# Mutating a minibinder against a VapC family toxin

The target, a type II toxin-antitoxin system VapC family toxin from Bacteroidia: MGTRYLLDSNTVIDYIAGLHPDEALKWLNQVVDEEINVSVITKIEVLSYNPDKEDNYQILVEFFESAAVFDLTEDIVERTIYLRQKQKIKLPDAVIAATALVNDMKLISRNTKDFKNIKRLEIVDPYKI

The starting design, a 70-residue minibinder: EEEEEEERLLRLLDRLRRRAAEAEEVRIRARYRGGEERRAAEREYFMLLSLVDLAIRIIRYIRRRWRRRR

Folding the sequences together gives this model.
Amino acid sequence: MGTRYLLDSNTVIDYIAGLHPDEALKWLNQVVDEEINVSVITKIEVLSYNPDKEDNYQILVEFFESAAVFDLTEDIVERTIYLRQKQKIKLPDAVIAATALVNDMKLISRNTKDFKNIKRLEIVDPYKI
Amino acid sequence: EEEEEEERLLRLLDRLRRRAAEAEEVRIRARYRGGEERRAAEREYFMLLSLVDLAIRIIRYIRRRWRRRR
């Protein structure tokens, strides 16, 4: 049973746009080749960007069609409420953190500062590989 | 069903490759124009290369999934 990863919204954006350094990209390619796990919030945020080019939008749609997109189940909603009661965290970030915790996934995010006070959440910063 | 998904992605890959080739020509022309025009052309070209790579990876992923279900 290998380690499972959840990609946050910024990680998906950087990956699709080719913004990661070579070492991060090499590792992320391995993660993506195995499985793509994202919160429904990430799907919403990324597809809401409204790309100018239809092909750019279409590849994003295909990316999420290939992904396991995690919905706001009751467990995730309850954990999100708990996190926001315990600390100052933006709603999308709280949903993403809750999704990782409920599903026993490590979170891939360069925004470690936003998540640093969340117990049991393991975070991998792709820029520090 | 999965074959239709693959064909759709292959057509998308072809379109992205054509756009990448066009962007490469723009990048080459822009290299003597100005710093911002050059950088914008480079960003577009390298973004399209990234999208081409992503399309290829999704196609591979779909093919692996299809084989596992056979």

The site was mostly helical. It had a hydrophobic patch made of the target's I16, I59 and F63, with the acidic D33, D55 and E62 around it. Helix 1 of the binder lay along the target's K53 to E62 stretch, while helix 2 crossed the patch and reached N29, D33 and S66.

Every structure and binding outcome here came from computation, and none was measured. Mutations are always in the binder, and each variant was built on and compared with the best design so far.

## E5Q

The E5Q mutant was predicted to bind the target more avidly than the starting design. In helix 1, E5 had put a negative charge close to the target's E62. Glutamine is similar in size but neutral, and it hydrogen-bonded to the side chain and backbone of E62 and to S66. The binder's L54 also picked up packing against the target's I16. Trading repulsion for hydrogen bonds probably explained the gain, and E5Q was carried forward.

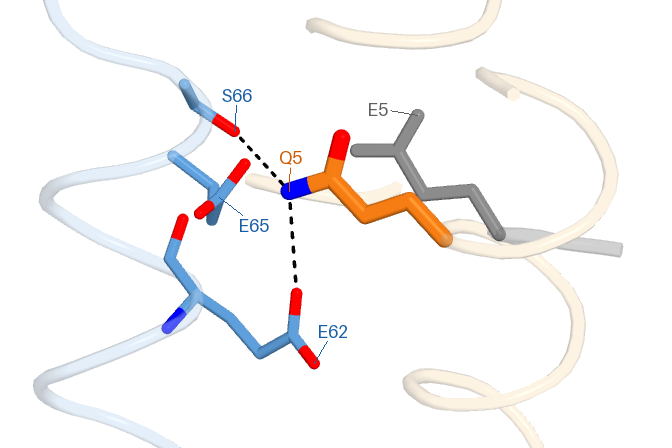
E5Q beside the target's E62, E65 and S66, with the old side chain in gray, the new one in orange and target residues in blue. Only one of the repeated predictions is pictured each time, with dashes for its possible hydrogen bonds; only those that persist from model to model count as bonds in the text.

## R8S

According to the structural model, R8S decreased binding. R8, in helix 1, had formed a salt bridge with the target's E62. The short, neutral serine hydrogen-bonded to Q58 instead, and the binder's Q5 lost its bonds to S66 and the E62 backbone. The new bond apparently could not cover those losses, so R8 stayed.

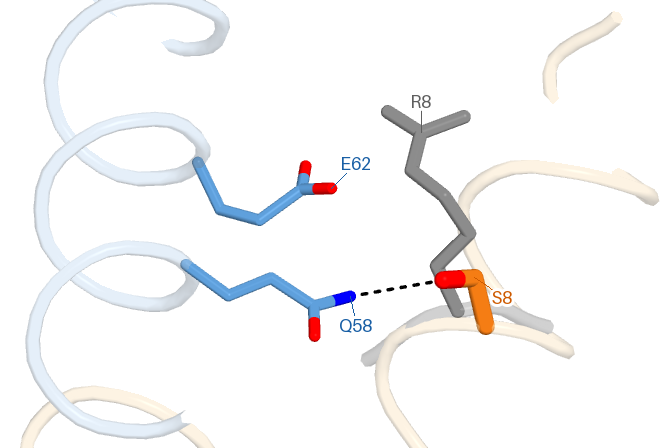
R8S with the target's Q58 and E62.

## L51M

With L51M, the binder's predicted hold on the target became tighter. In helix 2, leucine had packed against the target's I16, N56 and I59, and methionine touched the very same residues. The contacts alone therefore did not explain the gain, though a longer, more flexible side chain may have fitted that surface better. L51M joined E5Q in the best design so far.

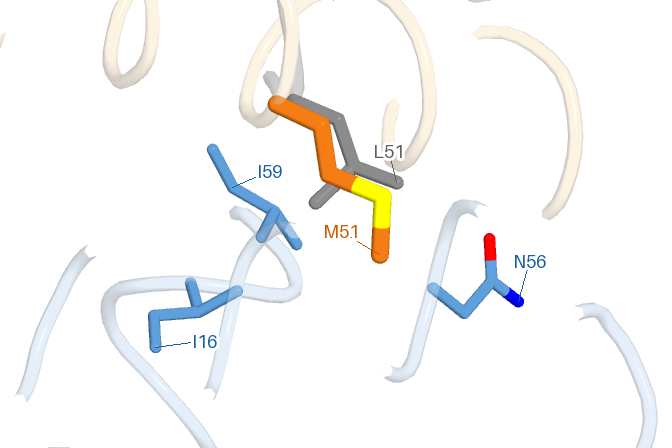
L51M among the target's I16, N56 and I59.

## M51D

The M51D variant was dropped, with far worse predicted binding. Where methionine had rested on the target's I16, N56 and I59, aspartate left the model without a reliable complex. A likely reason was the cost of stripping water from a short, charged side chain to place it against isoleucines.

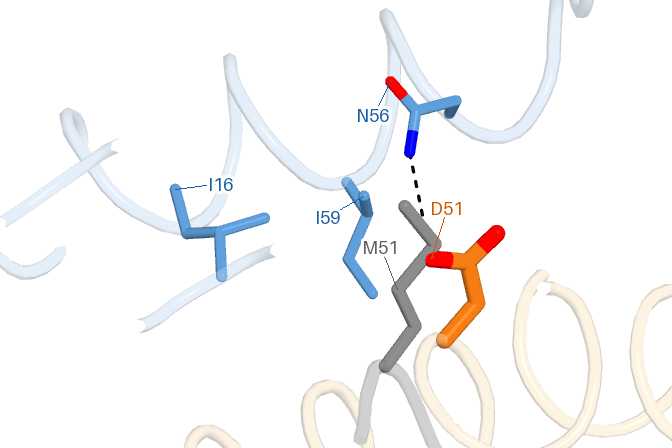
M51D shown with the target's I16, N56 and I59.

## I58E

The I58E mutant was expected to bind far less avidly than the best design so far. I58, in helix 2, had packed against the target's E62. No trustworthy binding arrangement emerged with glutamate, plausibly because it replaced a hydrophobic contact with a negative charge right beside another. I58 was retained.

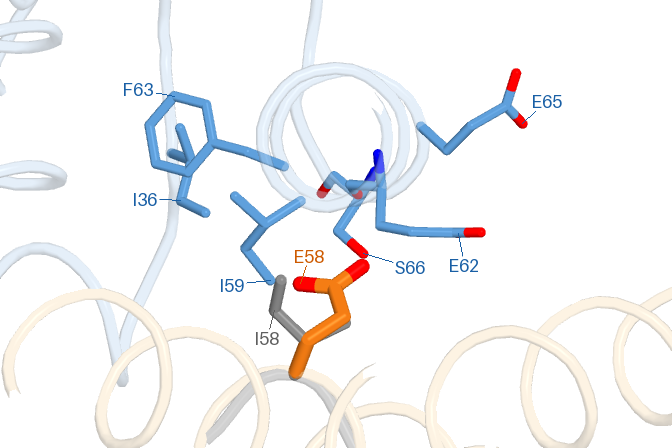
I58E laid onto the earlier design's pose, with the target's I36, I59, E62, F63, E65 and S66.

## M47Y

In the model, M47Y reduced binding. Methionine and tyrosine both packed against the target's A17 from helix 2. Elsewhere, the binder's Y61 gained packing on D33 and E35, but its S50 lost a hydrogen bond to the target's Y15 backbone. The rigid ring may have nudged the helix out of its preferred position. The mutation was not kept.

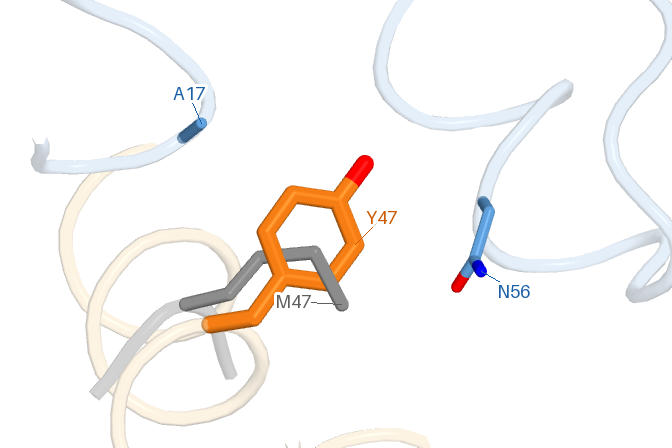
M47Y near the target's A17 and N56.

## R57Q

The next change was R57Q, and the computed hold was much looser. From helix 2, R57 had packed against and hydrogen-bonded to the target's N29 while forming a salt bridge with D33. Glutamine bonded to Y15 and the N29 backbone instead, and the binder's R64 took up a salt bridge with D33. Even those replacements fell short, suggesting that arginine's reach and charge were needed at this exact spot. R57 stayed.

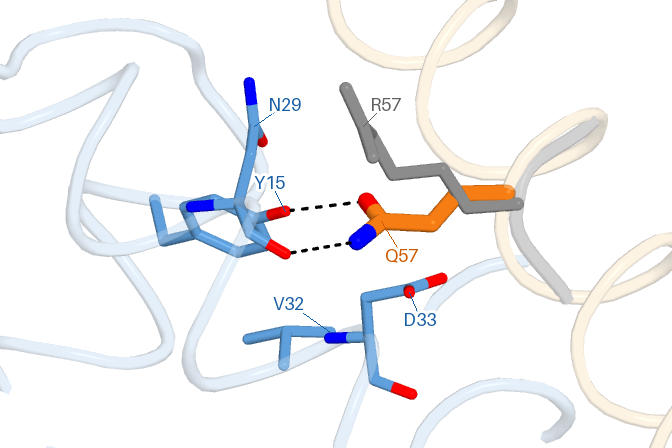
R57Q with the target's Y15, N29, V32 and D33.

## Y61W

The Y61W variant brought no predicted gain or loss. Y61, in helix 2, had packed against the target's S66, whereas tryptophan only grazed D33, E34 and S66. Since weakening that contact cost nothing evident, aromatic packing probably contributed little here. Tyrosine remained in the best design so far.

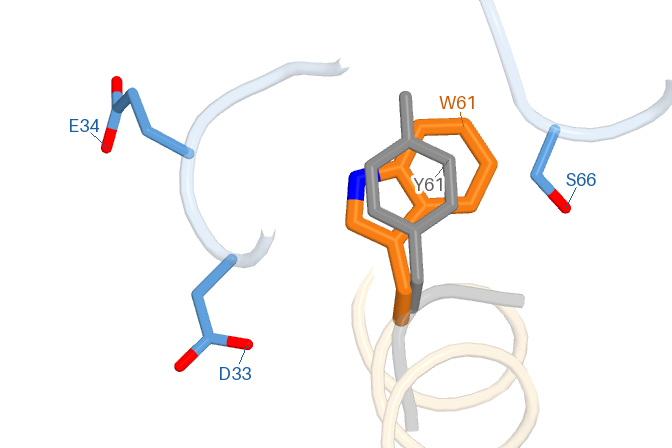
Y61W near the target's D33, E34 and S66.

## R8H

The R8H mutant was modelled as binding less avidly than the best design so far. Histidine hydrogen-bonded to the target's Q58 and packed against E62, but the salt bridge to E62 was gone. Being shorter than arginine and mostly uncharged at neutral pH, it was presumably a poor stand-in, and it was set aside.

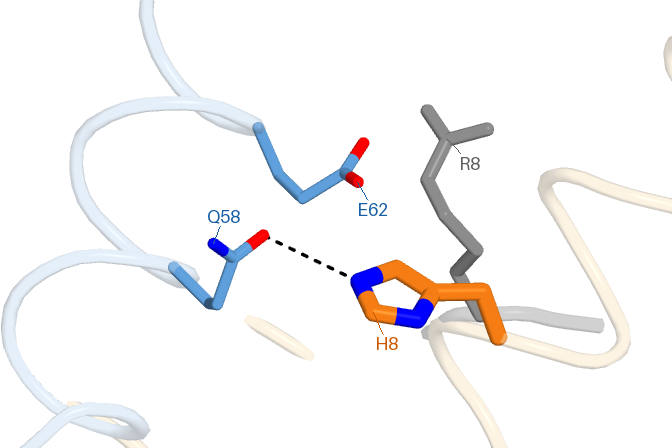
R8H beside the target's Q58 and E62.

## I58A

According to the model, I58A sharply decreased binding. The packing against the target's E62 disappeared, and alanine merely brushed S66. The effects spread along helix 2: L54 lost the target's F63 and gained Y15, while R57 lost its hydrogen bond to N29. Taken with I58E, this suggested that the position needed hydrophobic bulk to seat the helix, so isoleucine stayed.

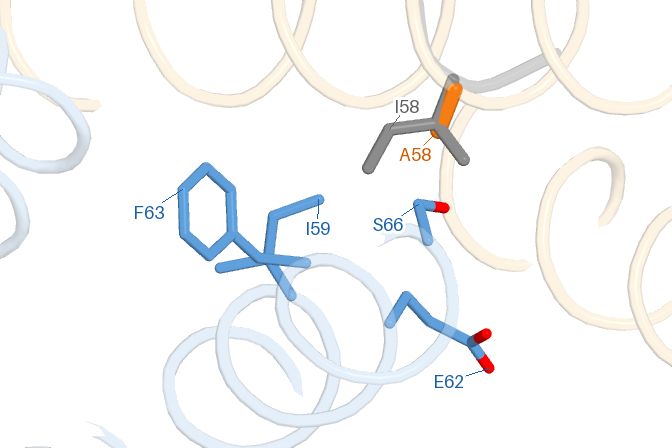
I58A with the target's I59, E62, F63 and S66.

## L9Y

L9Y made the predicted grip on the target much looser. L9 had packed against the target's E62 from helix 1. With tyrosine, the model could not place the binder with confidence, so there were no new contacts to interpret. The larger ring may simply not have fitted. L9 was kept.

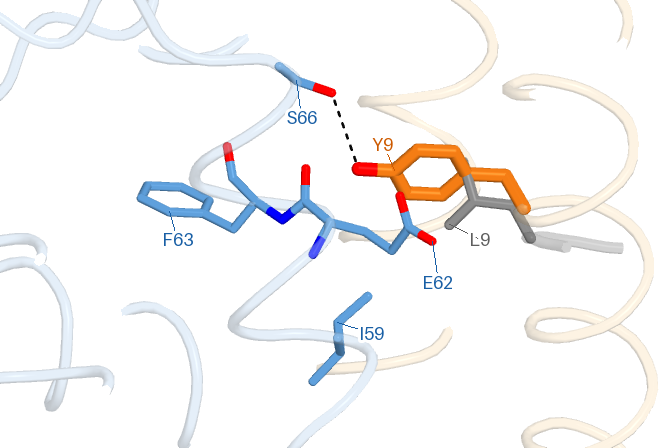
L9Y shown with the target's I59, E62, F63 and S66.

## R8F

The R8F variant was a drop, predicted to bind worse. Phenylalanine packed against the target's Q58 and E62 but could form no salt bridge. The binder also lost hydrogen bonds from Q5 to S66 and from R15 to Q58. Small polar, ring-shaped polar and hydrophobic replacements had now all fallen short, pointing to the charge pair with E62 as the shared loss.

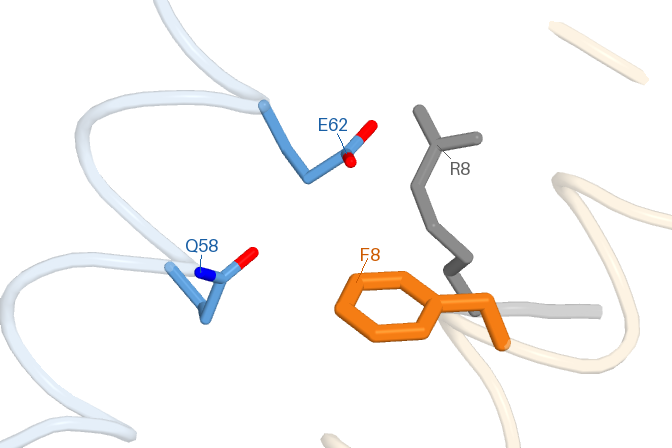
R8F against the target's Q58 and E62.

## R19K

The R19K mutant was expected to bind much less avidly than the best design so far. R19, in helix 1, had packed against the target's K53, formed a salt bridge with D55 and hydrogen-bonded to N56. Lysine kept only the salt bridge, although the binder's Y61 gained packing on E35. Charge alone seemed insufficient here, probably because arginine's broad guanidinium group can engage several neighbors at once. R19 stayed.

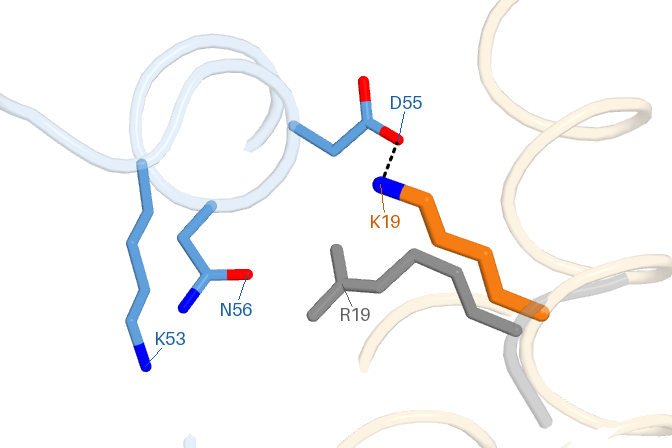
R19K with the target's K53, D55 and N56.

## M47A

In the structural model, M47A weakened binding. Methionine had packed against the target's A17, while alanine scarcely reached I16 or A17. With tyrosine also disfavored, this position appeared to suit a side chain long enough to reach the target yet flexible enough to adapt to it. M47 was retained.

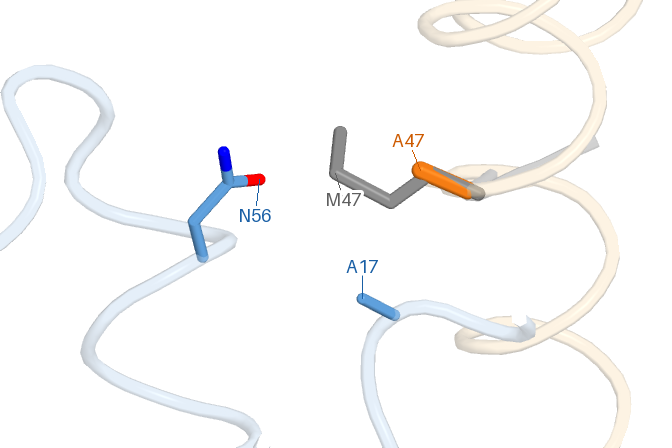
M47A near the target's A17 and N56.

## R15K

After R15K, the predicted hold was neither tighter nor looser. R15, in helix 1, had packed against the target's D55, formed a salt bridge with it and hydrogen-bonded to Q58. Lysine kept just the packing. The contacts did not explain why this cost so little, though the retained positive charge may still have suited the acidic surface. With nothing gained, R15 stayed.

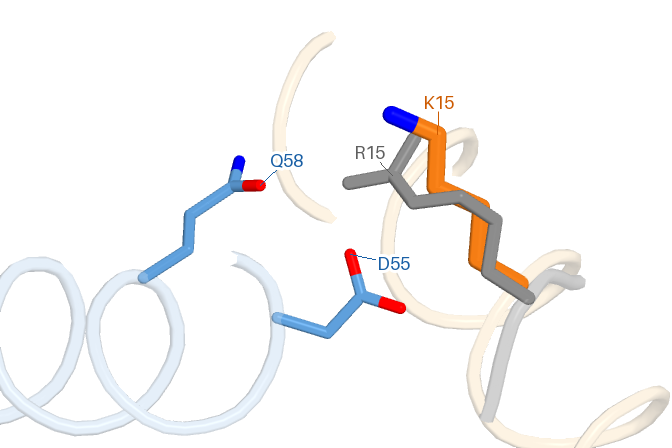
R15K beside the target's D55 and Q58.

## L12D

The L12D variant was discarded, as its predicted binding was far worse. L12 had packed against the target's D55, Q58 and I59 from helix 1. Aspartate yielded no dependable model of the complex. It probably both removed the hydrophobic contact with I59 and set a like charge beside D55.

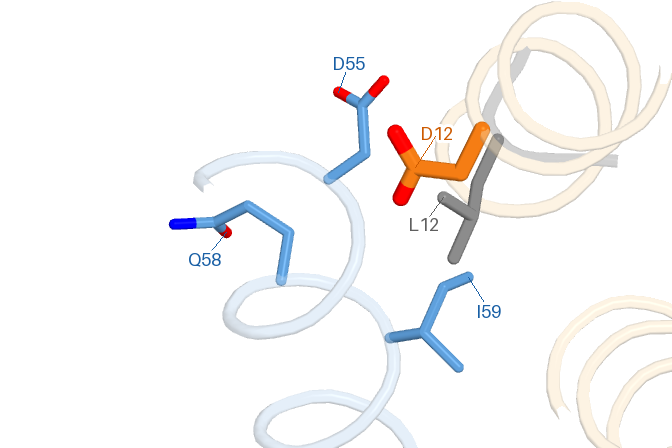
L12D shown with the target's D55, Q58 and I59.

## R17E

The R17E mutant was predicted to bind about as well as the best design so far. Neither arginine nor glutamate made steady contact with the target from this helix 1 position, which likely explained why even a charge reversal went unnoticed. The mutation was not carried forward.

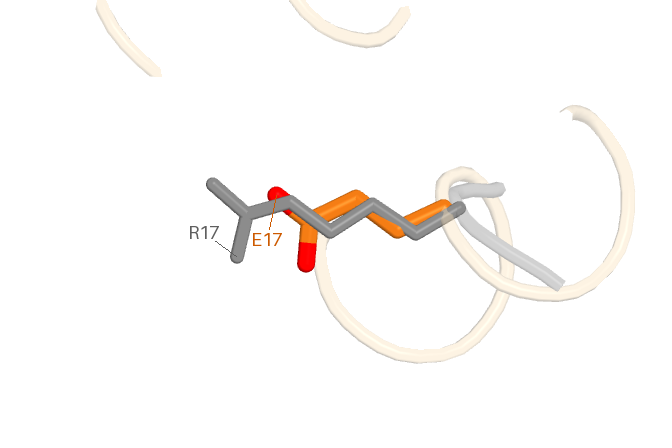
R17E, with no target residue close enough to be drawn.

## R57Y

According to the model, R57Y greatly decreased binding. Arginine had engaged the target's N29 and D33, and with tyrosine no credible bound arrangement was found. Like glutamine, tyrosine lacks the positive charge to pair with D33, and its stiff ring may have added a problem of fit. R57 again stayed.

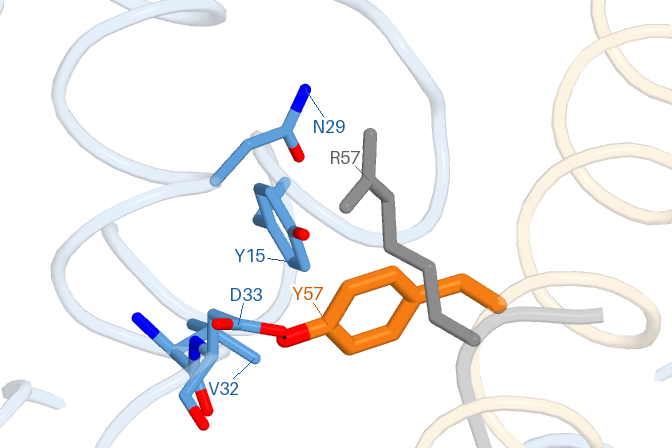
R57Y shown with the target's Y15, N29, V32 and D33.

## Y61K

With Y61K, the computed hold on the target was tighter. Tyrosine's packing against the target's S66 gave way to hydrogen bonds from lysine to the backbone of V32 and D33. A flexible side chain tipped with an amino group can reach backbone carbonyls, and its charge probably suited the acidic D33 to E35 stretch. That fitted the earlier finding that a larger aromatic added nothing. Y61K was kept.

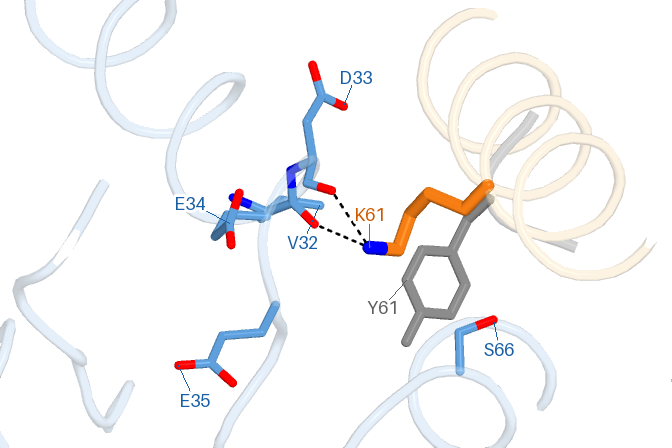
Y61K with the target's V32, D33, E34, E35 and S66.

## The overall best design

The best design combined E5Q, L51M and Y61K. It was predicted to bind far better than the starting design, and its interface was modelled with confidence.

Its sequence: EEEEQEERLLRLLDRLRRRAAEAEEVRIRARYRGGEERRAAEREYFMLLSMVDLAIRIIRKIRRRWRRRR

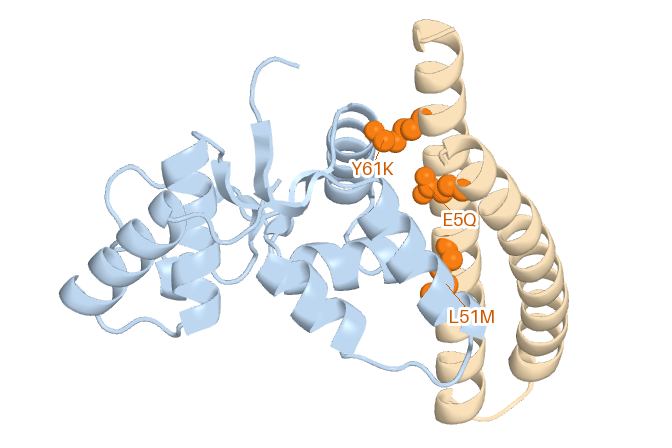
The whole final complex, with the target in pale blue, the binder in pale orange and the side chains that differ from the start as orange spheres.

## What this target wants from a binder

The predictions favored a hydrophobic center of well-fitting, non-aromatic side chains. That meant the binder's L12 against the target's I59, methionine at 51 over I16, N56 and I59, and L9 and I58 against E62, with M47 reaching A17. The binder's L54 covered I16, I59 and F63, though it was never mutated.

Around that center, the predictions favored positive charges and hydrogen-bond donors. Arginine was preferred at binder position 8 for the target's E62, at 19 for K53, D55 and N56, and at 57 for N29 and D33. Neutral glutamine suited position 5 beside E62, and lysine suited position 61 beside the V32 and D33 backbone. The binder's S50 and R64 also bonded to the target's backbone, but their importance was not tested. Position 15 tolerated lysine, and position 17, which made no steady contact, tolerated a charge reversal.

The predictions argued against acidic residues at binder positions 5, 12, 51 and 58, against shrinking 47 or 58 to alanine, and against aromatic rings at 8, 9, 47 and 57. They also cautioned against treating lysine and arginine as interchangeable: the swap that made little difference at position 15 caused a large predicted loss at 19.